Interface mutations in an antibody Fv against 15-hydroxyprostaglandin dehydrogenase

The target is 15-hydroxyprostaglandin dehydrogenase [NAD(+)] from Euthyneura, possibly a single domain of it: MELSGKVVFITGAAQGLGKGYTEALLEKGAKVFFGDVNSTVGLATLTELQERFGEANVRFVAFDVTNHQQFKDAFALAVTEFGHVDIMVNNAGIMNEAKWELMISINFVSNLH

The starting Fv, with each chain numbered sequentially, is: VH: EVKLEESGGGLVQPGGSMKLSCAASGFTFRDFAMDWVRQSPEKGLEWVAEIESKADNYAIHYAESVKGRFTVSRDDSKSSVYLQMNSLRAEDTGIYYCSGLSVFYWGQGTLVTVSA VL: QVVLTQSPGIMSASPGEKVTITCSASSSVSAVYWFQQKPGTSPKLWIYSTSVLASGVPARFRGSGSGTSYSLTISRMEAEDAATYYCQQSDDDYVTFGGGTKLEIK

Backbone model:
Amino acid sequence: MELSGKVVFITGAAQGLGKGYTEALLEKGAKVFFGDVNSTVGLATLTELQERFGEANVRFVAFDVTNHQQFKDAFALAVTEFGHVDIMVNNAGIMNEAKWELMISINFVSNLH
Amino acid sequence: EVKLEESGGGLVQPGGSMKLSCAASGFTFRDFAMDWVRQSPEKGLEWVAEIESKADNYAIHYAESVKGRFTVSRDDSKSSVYLQMNSLRAEDTGIYYCSGLSVFYWGQGTLVTVSA
Amino acid sequence: QVVLTQSPGIMSASPGEKVTITCSASSSVSAVYWFQQKPGTSPKLWIYSTSVLASGVPARFRGSGSGTSYSLTISRMEAEDAATYYCQQSDDDYVTFGGGTKLEIK
């Protein structure tokens, strides 16, 4: 499975499962723009992941996914930093029925490659 | 690569009209708000107008200083945003920037001079 | 509408000095953005979400603040840092810029 050259925007990703997904995407050759409401944890994770995968391959934004304007600004920042976004993973708010289905669909497509 | 290119600036008399254009490329234009920001030595950077994407119903917002005189519009099929400026005043003189991606990316600007 | 007030308007710093530029908001905002502008060029996004450095911005830059009080700090001034810096916010449907701080090298 190959994600080289793909840009992924993932929310709720400073720690936990979202961080794990970010790491897996980076290991598959994707560039990742990750977001979280927790700026302190997000910046620490950014430093770690940039040391491991390179500054050009991972960036961070602090924002609240429930705030429509902040979400729009975060998406605009992803395009500003990486030029485009190929894949959106809305991991924030997590584990309700619709988000489970989204996460399964993304993982299923990735595994077929 | 993101590009924003303004055009249509020049010299105009007070009370006159002028239309600025901005051509965008390198991003999905229809998904983002577009803004006009101007710069003068006297006032620095001054936001002028914003037109939202289709997802936000093309909502339009103006700075109080231009409301009623300026009209912003967009054409998603041409990836372009426009600023119609009427009843121009000397204080409207400045460099007019087109900005996109929530004002995070800026063109090089076009100079508008309002002088008798 | 939120008014952003930057201080100082103009300042000079020697190489290696710590620089602090402030941005005060007339009412509480959720975040501030910083732009760097050099003569003859358009503004460039420098710091976003109050504290996150844009790509290519040197690590000597830092953003901080909350509520009505925000700052941009350079830990050690370098000649290439001479520029005008603007803060910006857009919590409402209106975009507001600070008046700018012109930073000069001594």
């Amino acid at each position: 499975m190959e994600l080289s050259g793909k840009v992924v925007f993932i929310t709720g990703a400073a720690q936990g499962l979202g961080k794990g997904y970010t790491e897996a995407l980076l290991e598959k050759g994707a560039k990742v723009f990750f977001g979280d409401v927790n700026s302190t944890v997000g910046l620490a994770t950014l430093t770690e992941l940039q040391e491991r995968f390179g500054e050009a391959n991972v960036r961070f934004v602090a924002f609240d996914v429930t705030n429509h304007q902040q979400f729009k600004d975060a998406f605009a920042l992803a395009v500003t930093e990486f030029g485009h976004v190929d894949i959106m993973v809305n991991n924030a708010g997590i584990m309700n029925e619709a988000k489970w289905e989204l996460m399964i669909s993304i993982n299923f497509v990735s595994n077929l490659h | 690569e993101v590009k924003l290119e303004e055009s249509g600036g020049g010299l105009v008399q007070p009370g006159g009209s002028m239309k600025l254009s901005c051509a965008a490329s390198g991003f999905t234009f229809r998904d983002f708000a577009m803004d006009w920001v101007r710069q003068s030595p006297e006032k620095g950077l001054e936001w002028v107008a914003e037109i939202e994407s289709k997802a936000d119903n093309y909502a339009i917002h103006y700075a109080e200083s231009v409301k009623g005189r300026f009209t912003v519009s967009r054409d998603d099929s041409k990836s372009s945003v426009y600023l119609q400026m009427n009843s121009l005043r000397a204080e409207d003189t400045g460099i007019y920037y087109c900005s996109g991606l929530s004002v995070f990316y800026w063109g090089q600007g076009t100079l508008v001079t309002v002088s008798a | 509408q939120v008014v952003l007030t930057q201080s100082p308007g103009i300042m000079s710093a020697s190489p290696g000095e710590k620089v602090t530029i402030t941005c005060s908001a007339s009412s509480s905002v959720s975040a501030v953005y910083w732009f760097q502008q050099k003569p003859g060029t358009s503004p460039k996004l420098w710091i976003y979400s109050t504290s996150v450095l844009a790509s290519g911005v040197p690590a000597r830059f830092r953003g901080s603040g909350s509520g009505t009080s925000y700052s941009l700090t350079i830990s050690r001034m370098e000649a290439e840092d001479a520029a005008t810096y603007y803060c910006q916010q857009s919590d409402d449907d209106y975009v507001t810029f600070g008046g700018g701080t012109k930073l000069e090298i001594k």

All structures and outcomes below are computed predictions, and none has been confirmed by experiment.

(1) The first variant mutates heavy serine 102 to tryptophan and heavy phenylalanine 104 to tyrosine, both in CDR-H3. The serine hydrogen-bonds to target Asp73, and the phenylalanine rests against target Asp73, Ala76 and Leu77. Due to these mutations, the predicted interaction is severely undermined, and the starting design remains the baseline. The Fv can no longer be placed reliably on the target. Crowding by the much larger tryptophan is plausible, but neither mutation is isolated.

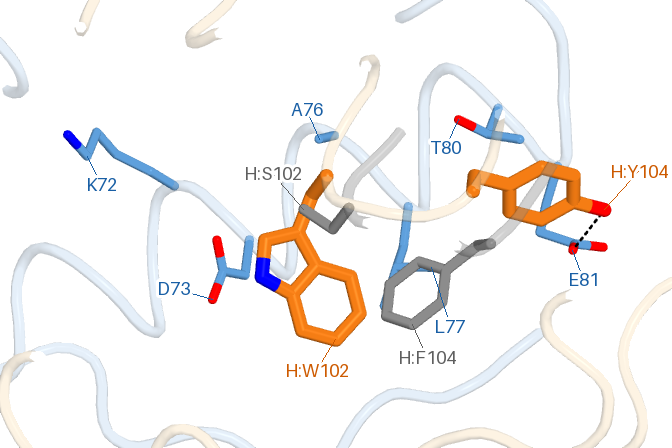
Heavy serine 102 to tryptophan and phenylalanine 104 to tyrosine, with old side chains gray, new ones orange, and target residues including Asp73, Ala76 and Leu77 blue. Throughout, dashed lines are the polar contacts of just the one model drawn; some don't hold up in repeat predictions, and the text doesn't count them.

(2) Light tyrosine 48 to isoleucine, in the framework, is paired with light serine 49 to leucine, in CDR-L2. The original residues hydrogen-bond to the target backbone at Phe60 and Ala62 respectively, and the ring lies against target Val61 and Leu77. The predicted effect is that binding gets weaker. The Fv shifts, the isoleucine only grazes target Leu77, and the leucine meets target Gln70 and Ala74. Neither side chain can form hydrogen bonds, a loss that probably outweighs the new contacts.

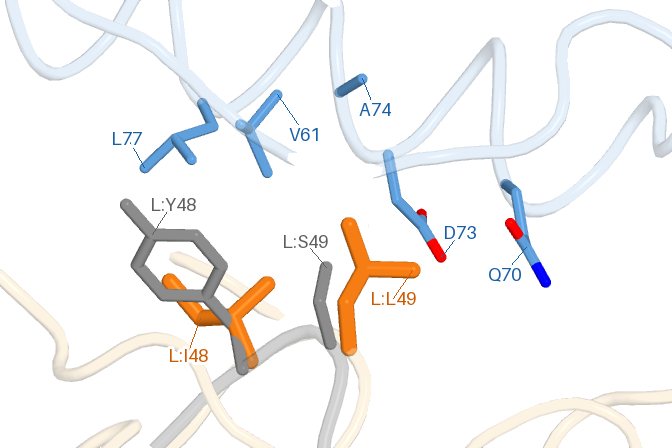
Light tyrosine 48 to isoleucine and serine 49 to leucine near target Gln70, Ala74 and Leu77, with the old binder overlaid on the new pose.

(3) Heavy phenylalanine 32 to isoleucine replaces a CDR-H1 ring that covers Phe75, Ala76 and Val79 on a target helix. For this binder, the mutation is expected to hinder binding. The isoleucine finds no lasting contact, and the Fv repositions. Hydrophobicity alone seems insufficient here without the ring's reach.

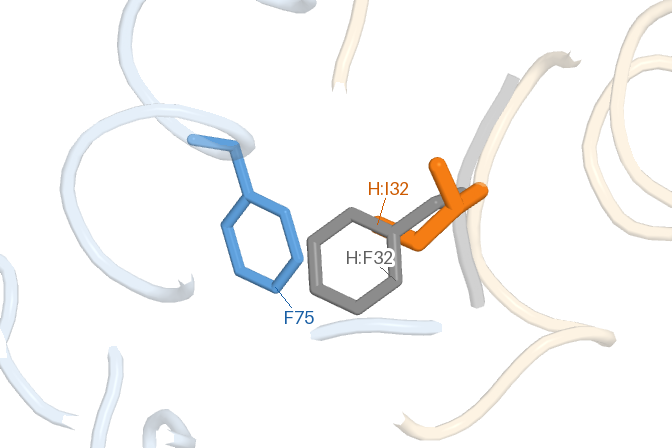
Heavy phenylalanine 32 to isoleucine near target Phe75, with the old binder overlaid on the new pose.

(4) This variant combines heavy valine 103 to leucine in CDR-H3 with light serine 30 to aspartate in CDR-L1. The valine has no persistent target contact, and the serine just brushes target Gln70. Should both mutations be made, recognition of the target is predicted to deteriorate sharply. No dependable binding geometry emerges, so contacts cannot explain the loss.

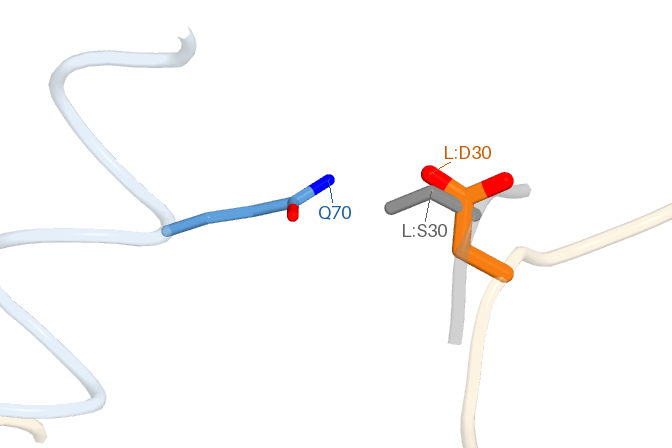
Light serine 30 to aspartate beside target Gln70.

(5) Light serine 30 to aspartate is now joined by light serine 90 to arginine in CDR-L3. The first serine skims target Gln70, and the second target Gln69 and Asp73. If this pair is applied, computed binding goes up, and the variant becomes the baseline. The aspartate hydrogen-bonds to target Gln70, while the arginine lies along target Gln69 and forms a salt bridge with target Asp73. Either may help by turning a marginal contact into a defined polar one. The result also casts suspicion on heavy Leu103 in variant 4.

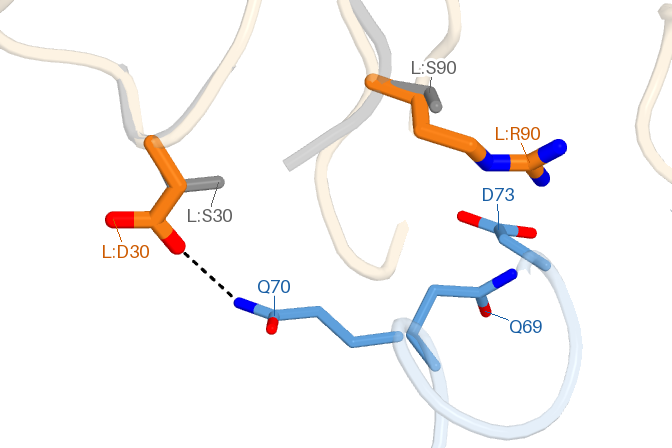
Light serine 30 to aspartate and serine 90 to arginine near target Gln69, Gln70 and Asp73, with the old binder overlaid on the new pose.

(6) In CDR-H1, heavy aspartate 31 to serine accompanies heavy phenylalanine 32 to glutamine. The aspartate scarcely reaches target Leu102, whereas the ring sits on target Phe75 and Ala76. The model indicates impaired binding to the target. The serine holds no contact, and the glutamine only grazes the ring's former partners. Together with variant 3, this suggests that the nonpolar patch prefers an aromatic face.

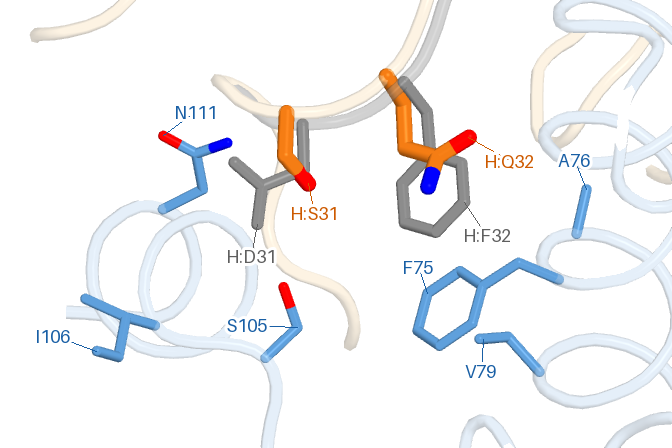
Heavy aspartate 31 to serine and phenylalanine 32 to glutamine near target Phe75, Ala76 and Val79.

(7) Light tyrosine 48 to tryptophan is combined with light valine 52 to tryptophan in CDR-L2. The tyrosine bonds to the backbone of target Phe60, and the valine contacts target Leu43 and Phe60. Due to this pair, the modelled interaction is greatly undermined. Both indoles find partners, including target Phe63, but the backbone bond disappears and the Fv moves, breaking the salt bridges from heavy Glu52 and Asp56 to target Lys72. Bulk on the light chain may therefore displace the heavy chain.

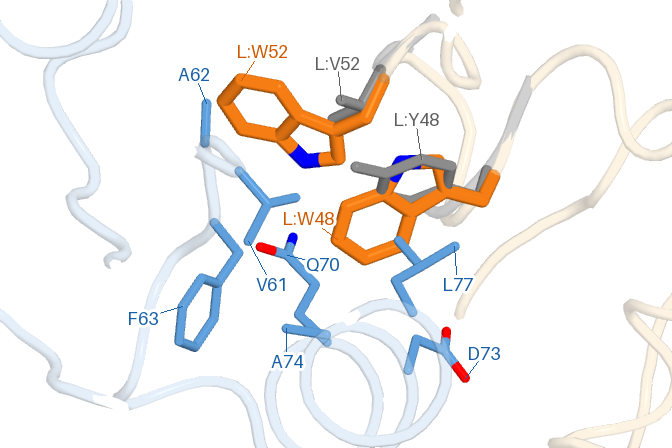
Light tyrosine 48 and valine 52, each to tryptophan, near target Val61, Ala62 and Phe63, with the old binder overlaid on the new pose.

(8) Light serine 51 to alanine removes a hydroxyl from a CDR-L2 residue in marginal contact with target Leu43. The predicted effect is that binding gets stronger, and the alanine is carried forward. The contact stays marginal and does not explain the gain, although a methyl group may suit the neighbouring leucine better.

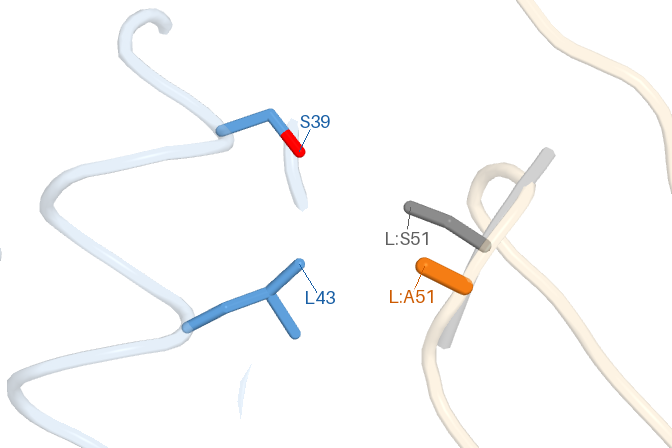
Light serine 51 to alanine near target Ser39 and Leu43.

(9) Heavy alanine 55 to serine, in CDR-H2, comes with light alanine 31 to methionine, in CDR-L1. Neither alanine consistently touches the target. For this binder, the pair is predicted to help binding, and both mutations enter the baseline. The serine remains out of contact, the methionine brushes target Ala62, Phe63 and Gln70, and light Arg90 gains packing against target Gln69. The flexible methionine may fill spare space, but its contribution is not isolated.

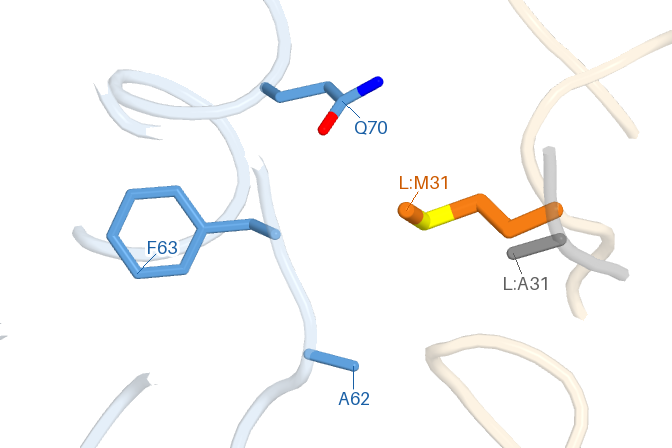
Light alanine 31 to methionine near target Ala62, Phe63 and Gln70.

(10) This variant mutates heavy aspartate 56 to threonine, in CDR-H2, and light arginine 90 to glycine. The aspartate hydrogen-bonds to target His68 and pairs with target Lys72, while the arginine engages target Gln69 and Asp73. Should both be replaced, recognition is expected to deteriorate. Neither new residue maintains a contact, so lost charge pairing is the probable cause.

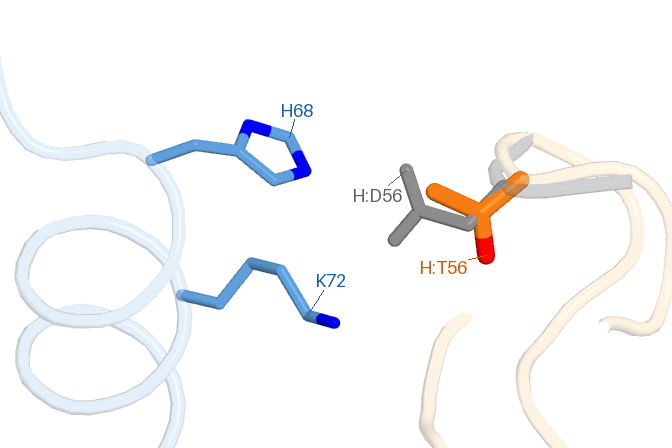
Heavy aspartate 56 to threonine near target His68 and Lys72.

(11) Heavy phenylalanine 104 to tyrosine is paired with light arginine 90 to serine. Both original residues meet target Asp73, the ring through packing and the arginine through a salt bridge. If these mutations are applied, predicted binding goes down steeply. The tyrosine keeps target Ala76 and Leu77 but exchanges Asp73 for Thr80, and the serine hardly reaches that aspartate. Loosening two contacts to one residue may explain the size of the loss.

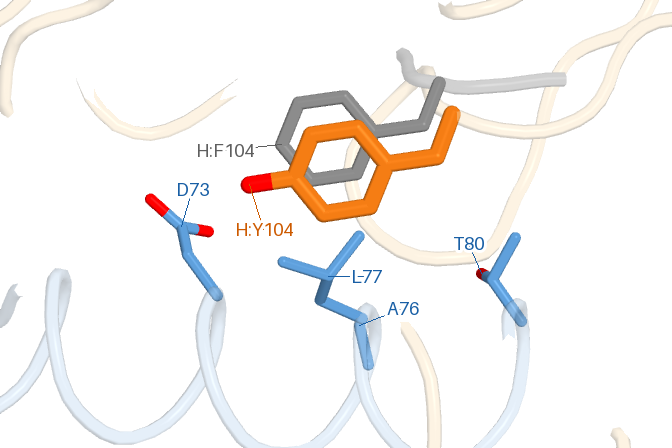
Heavy phenylalanine 104 to tyrosine near target Asp73, Ala76, Leu77 and Thr80.

(12) Heavy serine 102 to tyrosine and light serine 49 to arginine replace residues that hydrogen-bond to target Asp73 and the backbone of target Ala62, respectively. The model reports heavily impaired binding. The tyrosine leaves the aspartate for target Lys72 and Ala76. The arginine keeps the backbone bond and meets target Val61, but light Asp30 loses its bond to target Gln70. The added packing apparently cannot repay the missing polar contacts.

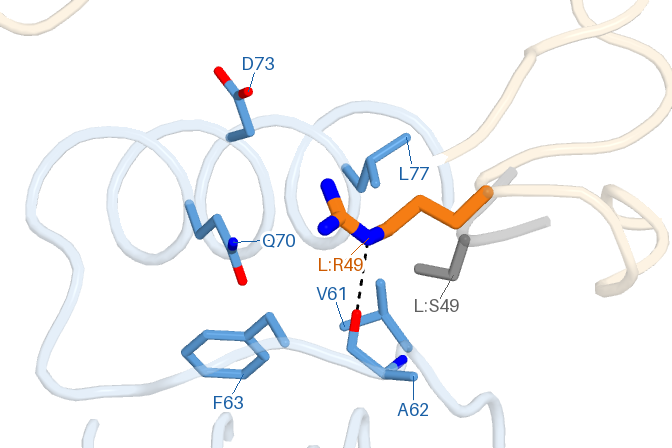
Light serine 49 to arginine near target Val61, Ala62 and Gln70.

(13) Heavy serine 102 to histidine changes the same partner of target Asp73, this time alone. With this mutation, the computed interaction is essentially undisturbed, and the baseline keeps serine. The histidine leans on target Lys72 and Ala76, as the tyrosine does, yet preserves the hydrogen bond to the aspartate. Some extra bulk thus seems acceptable when that bond survives.

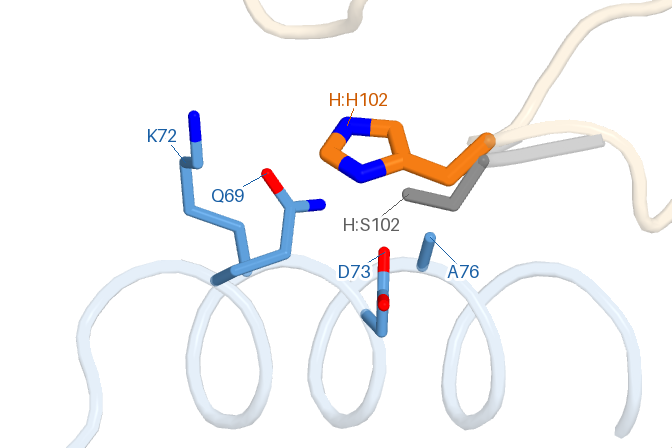
Heavy serine 102 to histidine near target Lys72, Asp73 and Ala76.

(14) Heavy leucine 101 to tyrosine alters a CDR-H3 residue resting on target Val79. The expected effect is that binding gets weaker. The tyrosine adds contact with target Thr80, but heavy Ser102 loses its packing against target Asp73, and the packing of light Arg90 moves from target Gln69 to Asp73. The larger ring may disturb the fit along the helix.

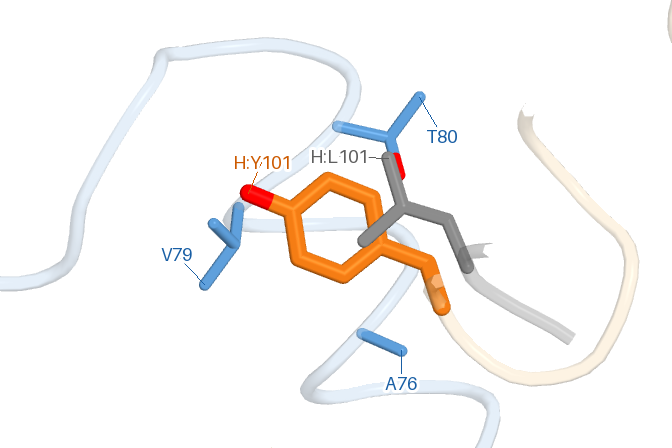
Heavy leucine 101 to tyrosine near target Ala76, Val79 and Thr80.

(15) Light arginine 90 to histidine replaces the side chain that hydrogen-bonds to target Gln69 and forms a salt bridge with target Asp73. For this binder, the mutation is predicted to be roughly neutral for binding, and arginine stays. The histidine contacts both residues and hydrogen-bonds to the aspartate, suggesting that a polar group with enough reach can stand in for a full charge.

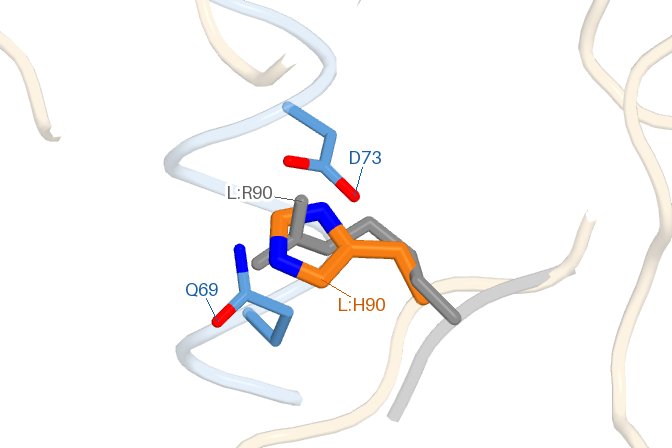
Light arginine 90 to histidine near target Gln69 and Asp73.

(16) Heavy leucine 101 to phenylalanine accompanies light tyrosine 48 to tryptophan. The leucine contacts target Val79, while the tyrosine lies against target Val61, Leu77 and Glu81 and bonds to the Phe60 backbone. Should both mutations be made, modelled recognition deteriorates. The phenylalanine merely skims target Ala76 and Thr80. The tryptophan retains the tyrosine's contacts and adds target Phe33, but the backbones of light Leu53 and Ser55 lose their bonds to target Arg59 and Glu81. Although light Ser55 gains a bond to target Arg59, either larger residue may fit less well.

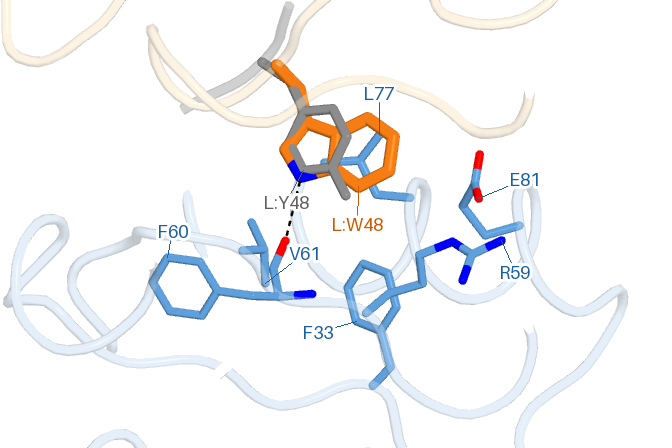
Light tyrosine 48 to tryptophan near target Phe33, Phe60, Val61 and Glu81.

(17) Light tyrosine 48 to phenylalanine is combined with light serine 55 to glycine in CDR-L2. The original hydroxyls bond to the target Phe60 backbone and to target Glu81, respectively. If the pair is applied, computed binding goes down. The ring keeps its packing and adds target Phe33, and the glycine retains a backbone bond to target Glu81. Both hydroxyl bonds vanish, however, along with the bond from light Leu53 to target Arg59, which together probably accounts for the decline.

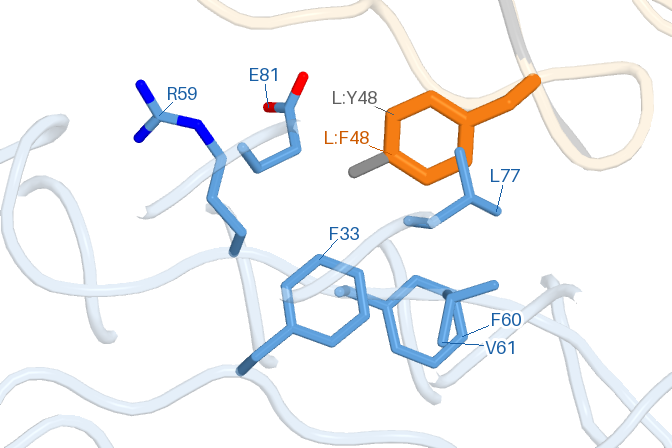
Light tyrosine 48 to phenylalanine near target Arg59, Phe60, Val61 and Glu81.

(18) Light alanine 51 to phenylalanine is paired with light arginine 90 to histidine. The alanine grazes target Leu43, and the arginine engages target Gln69 and Asp73. The model indicates essentially unaltered binding, and neither mutation is kept. The phenylalanine settles against target Ser39 and Leu43, while the histidine again bonds to target Asp73. Since histidine alone is about neutral, the extra packing appears to add little.

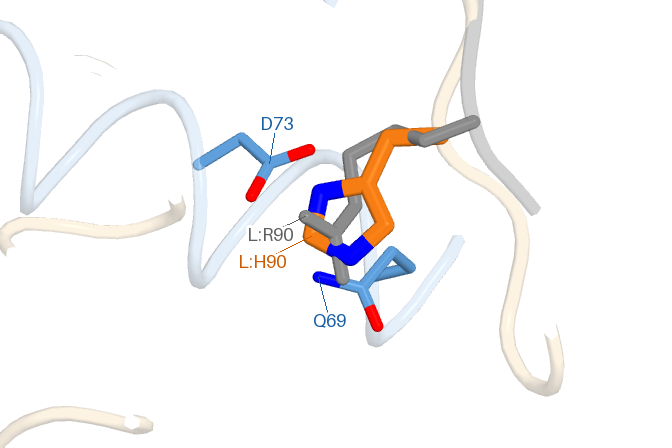
Light arginine 90 to histidine beside target Gln69 and Asp73.

The best design is variant 9, which is predicted to bind far better than the starting Fv and has a confidently modelled interface. It carries heavy alanine 55 to serine and, on the light chain, serine 30 to aspartate, alanine 31 to methionine, serine 51 to alanine and serine 90 to arginine.

Its sequence is: VH: EVKLEESGGGLVQPGGSMKLSCAASGFTFRDFAMDWVRQSPEKGLEWVAEIESKSDNYAIHYAESVKGRFTVSRDDSKSSVYLQMNSLRAEDTGIYYCSGLSVFYWGQGTLVTVSA VL: QVVLTQSPGIMSASPGEKVTITCSASSSVDMVYWFQQKPGTSPKLWIYSTAVLASGVPARFRGSGSGTSYSLTISRMEAEDAATYYCQQRDDDYVTFGGGTKLEIK

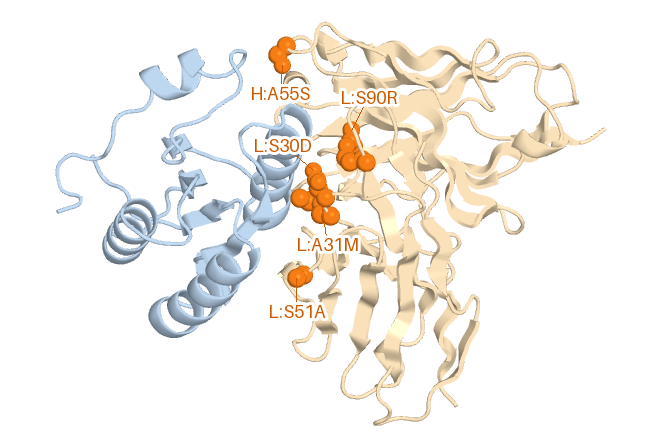
The final complex, with the target pale blue, the binder pale orange and side chains that differ from the start as orange spheres.

The predictions favor a binder that matches both the polar and the nonpolar stretches of the target helix from His68 to Glu81. Target Lys72 pairs with acidic heavy Glu52 and Asp56, and target Gln70 with light Asp30. Target Asp73 is best served by hydrogen-bond donors: serine or histidine at heavy 102, and arginine or histidine at light 90. The nonpolar stretch suits phenylalanine at heavy 32 and 104 and leucine at heavy 101. Alongside it, the hydroxyls of light Tyr48 and Ser49 hold the backbone of the adjacent target strand, light Ser55 holds target Glu81, and alanine is preferred to serine at light 51.

The predictions disfavor removing the ring at heavy 32, stripping away these polar partners, and placing aromatics at heavy 101. Tryptophan at light 48 or 52, tryptophan or tyrosine at heavy 102, leucine at heavy 103 and tyrosine at heavy 104 also warrant caution, although each appears only in paired mutations. Across this surface, preserving hydrogen bonds and salt bridges seems to matter more than adding bulk.